Engineer: We start with a nanobody against a gamma-glutamylcyclotransferase AIG2-like domain-containing protein from Halobacteriovorax.

Target: MKIFVFGSLLSQDVLNIVLGENHIRLDKLPIKEISNFQAYYVENEDYPMLVEKEYEVLSGKVITIDNKEHLDRLTHYEGEENPLKIISADDSLYAFLADSTLTPSPKKWDLNNWLQSPAYKDFLERVKKFMSQIELGLDNW

Starting nanobody: QVQLQESGGGLVQPGGSLRLSCAASGTKFSSNLLGWYRQAPGKERELVASIDGRDYTVYAESVEGRFTISRDNVKNTLYLQMNSLKPEDTAMYYCRDEVSFSWGQGTQVTVSS

The two are predicted to dock like this:
């Protein structure tokens, strides 16, 4: 399963927390561009959403997920508001695409700016806590 | 534990129609990402169409406008309506529950005069 990633999952630290044990080296992956999509900050939030946007181009990377455990962890991380979809049948390309429950702000997502922000270190601690709940089976979804 | 069973394949003339079905057990199709794939002899298996729990659909360029993917959540069944069939649509057709990595056994579609 080839998943396009564009947001926080382009941090190797975040990806490792989300997946647990894995072999994915983001610095070894080529940049992938997708057409007719764009990433925006969620309205009043510090994290992104992927939306369909005609004539836009978005850069990211493609990670390969070949087991159910990693996919379940990604799905838990992304939440019900970002369901997994196939975004290109011909490319066999998947992405977590925001549903109608999220409202994009007018601000385009900027990964480098986010990685350098004070919020990033707090985010790492929050995602560690969030992902640990899946192992305890205490999240009632 | 997930079991998928395709049906509705057969022999059809060019320009004809078929409706494929995929019945599932051990999973609920209502919220899942689902796909129809096909594999012609000597070719790689390719995604034909997909549908998610909110009816977001995607089609391969080669079938767009001719094929329609749909789901019946009461019957837990996935469908592929195939219209204006061409000889190049001849393949084994598979349904997939994408999140379980599960495949059906396939159903043969043959389009010939």
């Amino acid at each position: 399963m080839k998943i396009f990633v564009f947001g926080s999952l382009l941090s190797q630290d975040v990806l490792n927390i989300v997946l647990g044990e894995n072999h994915i080296r983001l610095d070894k992956l080529p940049i992938k561009e997708i057409s007719n999509f764009q990433a925006y900050y969620v309205e009043n939030e510090d994290y992104p959403m992927l939306v369909e946007k005609e004539y836009e181009v978005l850069s990211g990377k493609v990670i390969t997920i070949d087991n159910k455990e990693h996919l379940d962890r990604l799905t838990h991380y992304e939440g019900e508001e970002n369901p997994l979809k196939i975004i290109s049948a011909d490319d066999s390309l998947y992405a977590f695409l925001a549903d109608s429950t999220l409202t994009p702000s007018p601000k385009k997502w900027d990964l480098n700016n986010w990685l350098q922000s004070p919020a990033y270190k707090d985010f790492l601690e929050r995602v560690k806590k969030f992902m640990s709940q899946i192992e305890l089976g205490l999240d009632n979804w | 534990q997930v079991q998928l069973q395709e049906s509705g394949g057969g022999l059809v003339q060019p320009g004809g129609s078929l409706r494929l079905s995929c019945a599932a057990s051990g999973t609920k199709f209502s919220s899942n990402l689902l796909g129809w794939y096909r594999q012609a002899p000597g070719k790689e298996r390719e995604l034909v169409a997909s549908i998610d729990g909110r009816d977001y659909t995607v089609y391969a360029e080669s079938v767009e406008g001719r094929f329609t993917i749909s789901r019946d959540n009461v019957k837990n069944t996935l469908y592929l309506q195939m219209n204006s069939l061409k000889p190049e649509d001849t393949a084994m057709y598979y349904c997939r529950d994408e999140v379980s990595f599960s495949w059906g056994q396939g159903t043969q579609v043959t389009v010939s005069s």

How does it sit?

Analyst: All structures and binding changes here are computed, not measured. Numbering is sequential along each chain, not by an antibody scheme. The binder's Leu33, Tyr37, Leu47, Ser50 and Glu98 gather around the target's strand residues Leu84, Lys85, Ile86 and Tyr94. In CDR2, Asp52 and Arg54 form salt bridges with target Lys85 and Asp99, respectively. In CDR3, Phe101 rests against target Met1, Ile65 through Lys68, and Leu71. Our template, the best design so far, is initially this one.

Engineer: Could Y56N+Y59H give the binder a tighter hold?

Analyst: No, a far looser hold is predicted, with no reliable pose. In CDR2, Tyr56 lies against target Lys85 and hydrogen-bonds to target Glu52, while Tyr59 only grazes Ala89. The shorter asparagine may not cover that surface, but either substitution could be responsible.

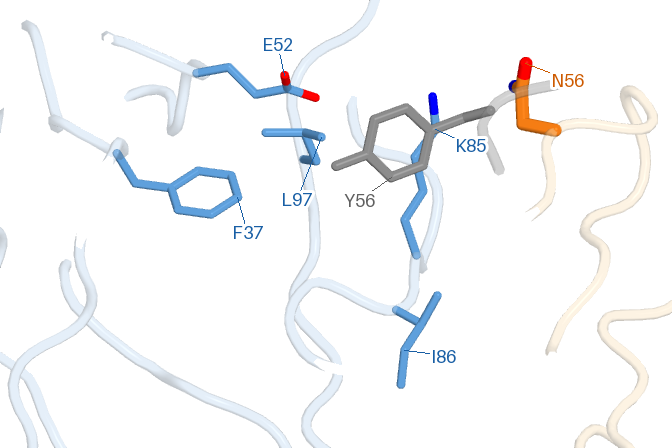
Y56N near target Glu52, Lys85 and Ile86, with the old side chain gray, the new one orange and target residues blue. Each close-up shows one of several predicted models, with close polar atoms joined by dashes; the text goes by what most predictions agree on, which may be fewer bonds.

Engineer: Does F29L+S100N disrupt association with the target?

Analyst: No, association is predicted to improve, making this the template. Position 29 in CDR1 has no lasting contact either way. In CDR3, Asn100 brushes target Lys68, which Ser100 does not, while Tyr56 stops packing against target Glu52. These small shifts hardly explain the gain.

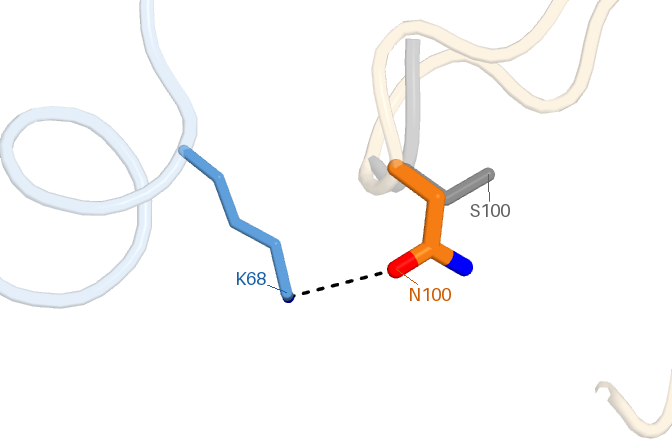
S100N beside target Lys68.

Engineer: How does L33I+V58A change affinity?

Analyst: It is predicted to raise it greatly, and becomes the template. Ile33 in CDR1 keeps target Leu84 and Tyr94 but leaves Lys85. In CDR2, Ala58 only skims the Ile86 and Ala89 that valine presses against. Binder Arg54 gains target Pro83, although Tyr37 loses its hydrogen bond, and Leu47 and Phe101 give up Ile86 and Met1, respectively. Perhaps the reshaped side chains let the binder settle more comfortably.

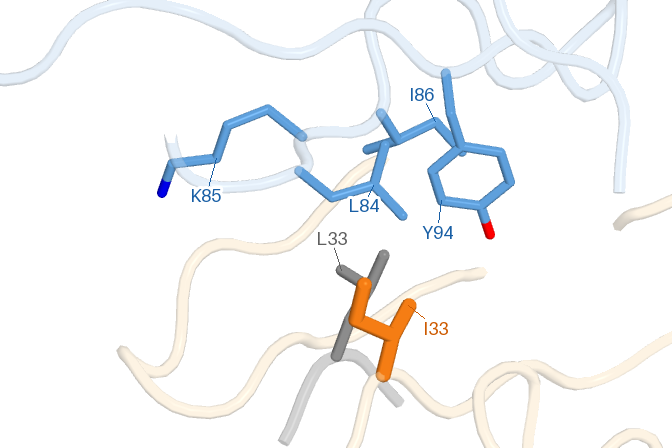
L33I among target Leu84, Lys85, Ile86 and Tyr94.

Engineer: Would I33L+V99A outcompete the template?

Analyst: No, it is expected to lose by a wide margin. Leu33 meets the same target residues as isoleucine, while Ala99 in CDR3 trades valine's packing against target Leu71 for light contact. Binder Tyr37 regains its hydrogen bond to Tyr94 and Arg54 leaves Pro83. Recovering that bond is evidently not enough.

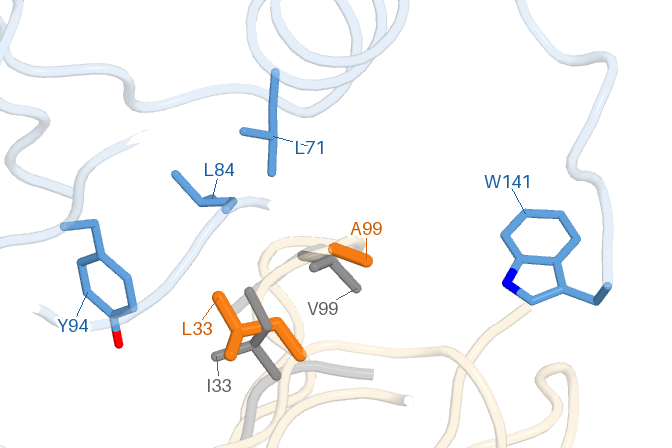
I33L+V99A with target Leu71, Leu84, Tyr94 and Trp141.

Engineer: Could S31H+E98W tighten the hold?

Analyst: No, the modelled hold is much looser and the placement uncertain. Ser31 in CDR1 has no regular partner, whereas Glu98 in CDR3 hydrogen-bonds to target Tyr94. Tryptophan cannot accept that bond and is far bulkier, making it the likelier cause.

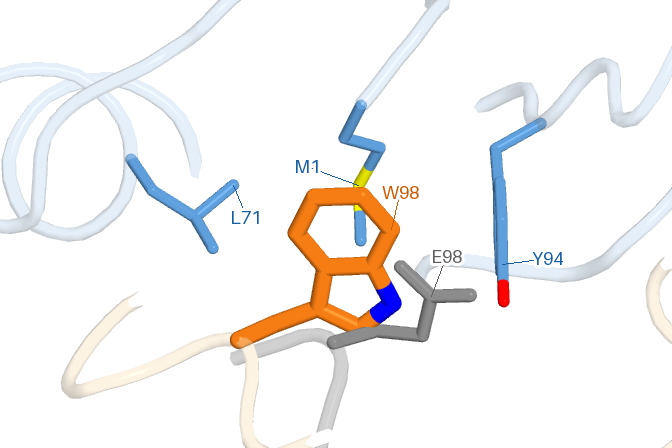
E98W near target Met1, Leu71 and Tyr94.

Engineer: Does Y59V+F101R disrupt association?

Analyst: Yes, severely in the prediction, which finds no convincing pose. Binder Tyr59 has only its faint contact with target Ala89, but Phe101 nestles between Ile65, Leu71 and the intervening residues. A positive charge probably suits those nonpolar side chains, and nearby Lys68, poorly.

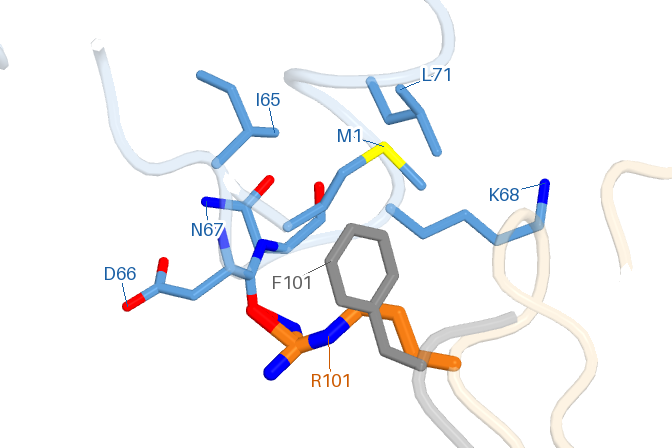
F101R near target Ile65, Lys68 and Leu71.

Engineer: How does D52S+F101W change affinity?

Analyst: Predicted affinity falls sharply, without a dependable pose. Binder Asp52 only grazes target Lys85 in this template, and serine removes its complementary charge. Tryptophan keeps position 101 aromatic but may be too large for the site.

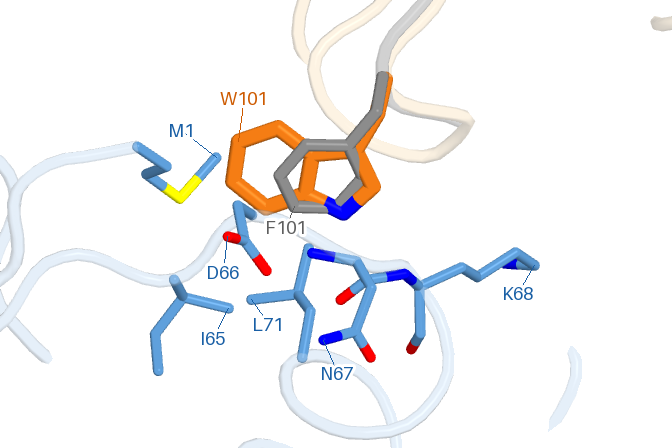
F101W, with the variant superimposed on the earlier design's pose, near target Ile65, Lys68 and Leu71.

Engineer: Would R54G+V99T outcompete the template?

Analyst: Yes, it is predicted to, and both substitutions carry forward. Gly54 gives up arginine's contact with target Pro83 and salt bridge to target Asp99. Binder Thr99 keeps valine's branched shape but only brushes Lys68 and Leu71. Ala58 now packs against target Ile86, while Tyr56 leaves Lys85 and Glu98 loses its hydrogen bond. The contacts do not explain the gain, though that salt bridge appears dispensable.

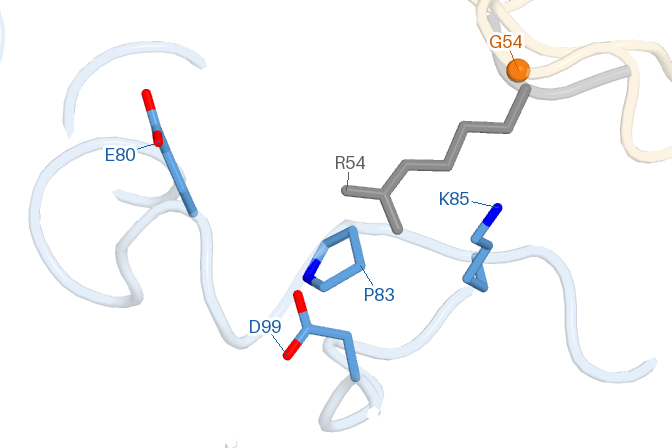
R54G near target Pro83, Lys85 and Asp99.

Engineer: Could Y56E+A58F give a tighter hold?

Analyst: No, a much weaker one is expected, with no trustworthy placement. Binder Tyr56 and Ala58 both lean on target Ile86. Glutamate would put a charge beside that hydrophobic side chain, and phenylalanine may crowd it.

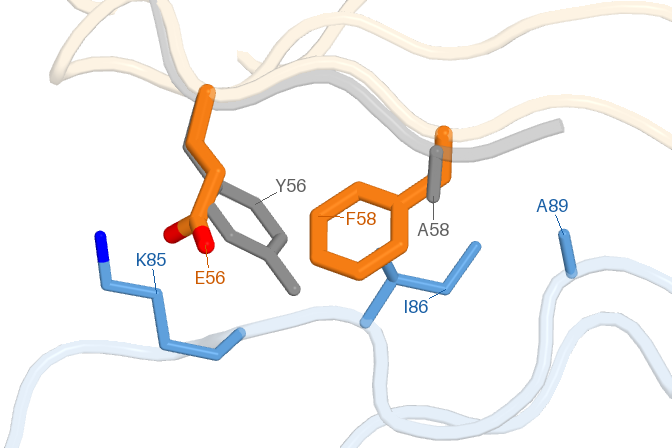
Y56E+A58F around target Lys85, Ile86 and Ala89.

Engineer: Does S50M+F101Y disrupt association?

Analyst: Yes, the predicted disruption is large and the pose unresolved. Ser50 in CDR2 hydrogen-bonds to target Tyr94, which the bulkier methionine is ill suited to do. Tyrosine adds a hydroxyl to binder position 101, possibly unwelcome near target Ile65 and Leu71.

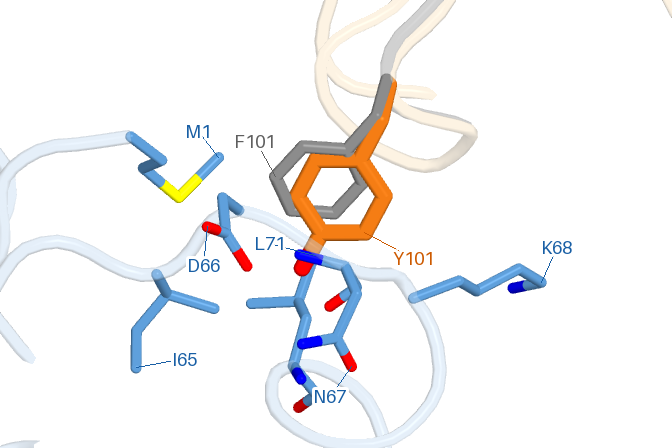
F101Y, with the variant overlaid on the earlier design's pose, near target Ile65, Lys68 and Leu71.

Engineer: How does A58P+F101L change affinity?

Analyst: It probably lowers it greatly. Binder Pro58 still meets target Ile86. Leu101 keeps Asp66, Asn67 and Leu71 and picks up Met1, but loses Ile65 and Lys68. Renewed contacts from binder Leu47 to Ile86 and Glu98 to Tyr94 do not compensate. Leucine may fill the site less well than a flat ring, or proline may strain the backbone.

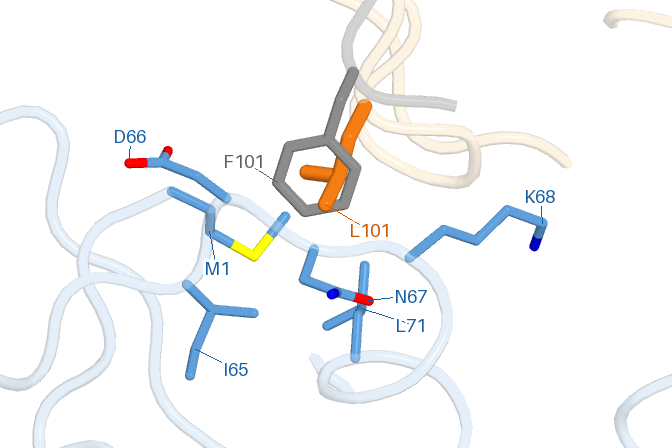
F101L among target Met1, Ile65, Asp66, Asn67, Lys68 and Leu71.

Engineer: Would S50F+T99M outcompete the template?

Analyst: No, it is predicted to fall far behind. Binder Phe50 swaps serine's hydrogen bond for packing against target Lys85, Ile86 and Tyr94, and Met99 reaches Leu71. Leu47 and Glu98 regain contacts, but Ile33 loses target Tyr94, and Tyr56 and Ala58 lose Ile86. The new ring may be wedging its neighbours away.

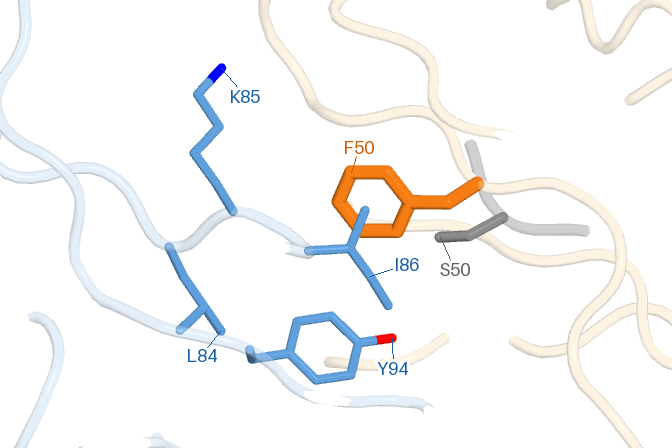
S50F against target Leu84, Lys85, Ile86 and Tyr94.

Engineer: Could D52L+T99S tighten the hold?

Analyst: No, the computed hold is far looser, and no pose is credible. In this template binder Asp52 forms a salt bridge with target Lys85, which leucine cannot do. Serine removes a methyl group from the lightly engaged binder Thr99.

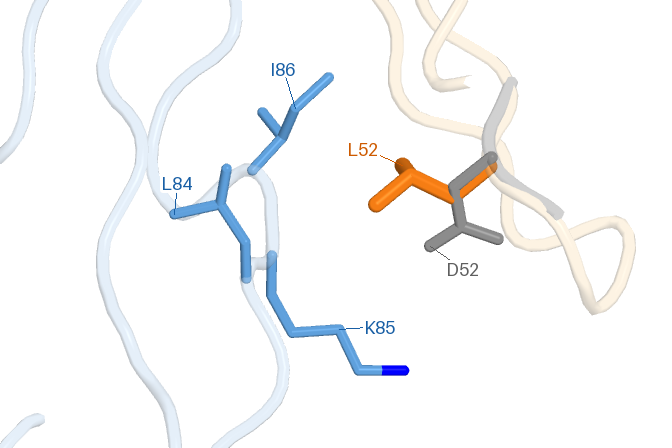
D52L near target Leu84, Lys85 and Ile86.

Engineer: Does Y56S+T99S disrupt association?

Analyst: Yes, the prediction is weaker, though less drastically. Binder Ser56 loses tyrosine's packing against target Ile86 and just reaches Lys85. Ser99 brushes Lys68 and Leu71 as threonine does. The missing ring is the likelier cost, and because a pose survives with T99S, D52L looks more responsible for the previous result.

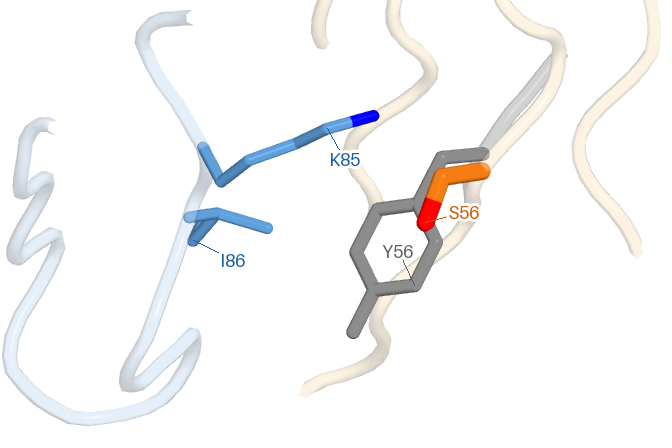
Y56S beside target Lys85 and Ile86.

Engineer: How does D52R+A58V change affinity?

Analyst: It is expected to lower it steeply, leaving the pose uncertain. Arginine puts a positive charge where aspartate pairs with target Lys85, and valine adds bulk beside Ile86. The starting design accommodates Val58, so charge repulsion seems the stronger explanation.

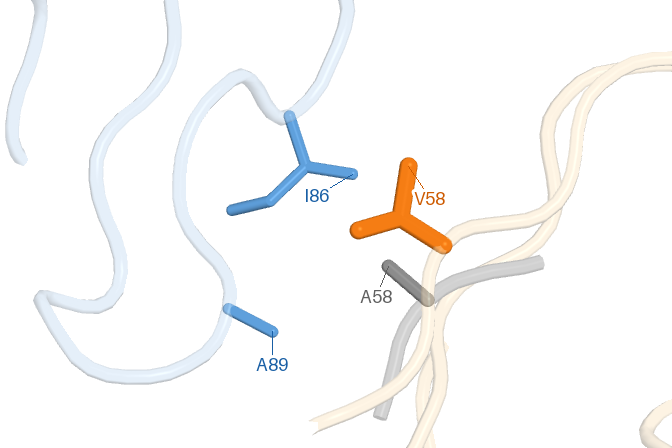
A58V near target Ile86 and Ala89.

Engineer: Which design is best overall?

Analyst: The one carrying F29L+L33I+R54G+V58A+V99T+S100N. It is predicted to bind far better than the start, with a confidently modelled interface.

Final nanobody: QVQLQESGGGLVQPGGSLRLSCAASGTKLSSNILGWYRQAPGKERELVASIDGGDYTAYAESVEGRFTISRDNVKNTLYLQMNSLKPEDTAMYYCRDETNFSWGQGTQVTVSS

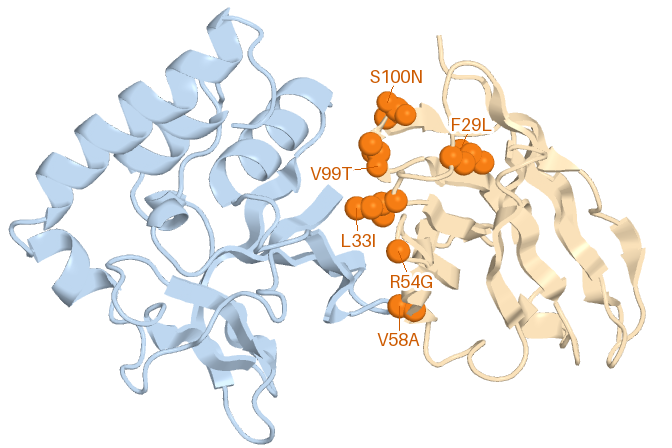
The final complex, with the target pale blue, the binder pale orange and side chains that differ from the start as orange spheres.

Engineer: What does this target want from a binder?

Analyst: Substitutions come in pairs here, so individual preferences are inferences. The predictions favor phenylalanine at binder position 101, against the target's Ile65 to Leu71 patch, and aspartate at 52, opposite Lys85. They favor branched, nonpolar Ile33 against target Leu84 and Tyr94, small Ser50 hydrogen-bonding to Tyr94, and aromatic Tyr56 with compact Ala58 over Ile86. Binder Leu47 meets target Ala89 and Ser92, Glu98 meets Met1, and Glu61 makes a backbone hydrogen bond to Asp90 despite their like charges.

The predictions discourage bulk at binder positions 50, 58 and 98, losing the negative charge at 52, and replacing the ring at 56. Every variant that replaces Phe101, even with another aromatic, fares much worse. A close fit on these patches appears to matter more than added contacts.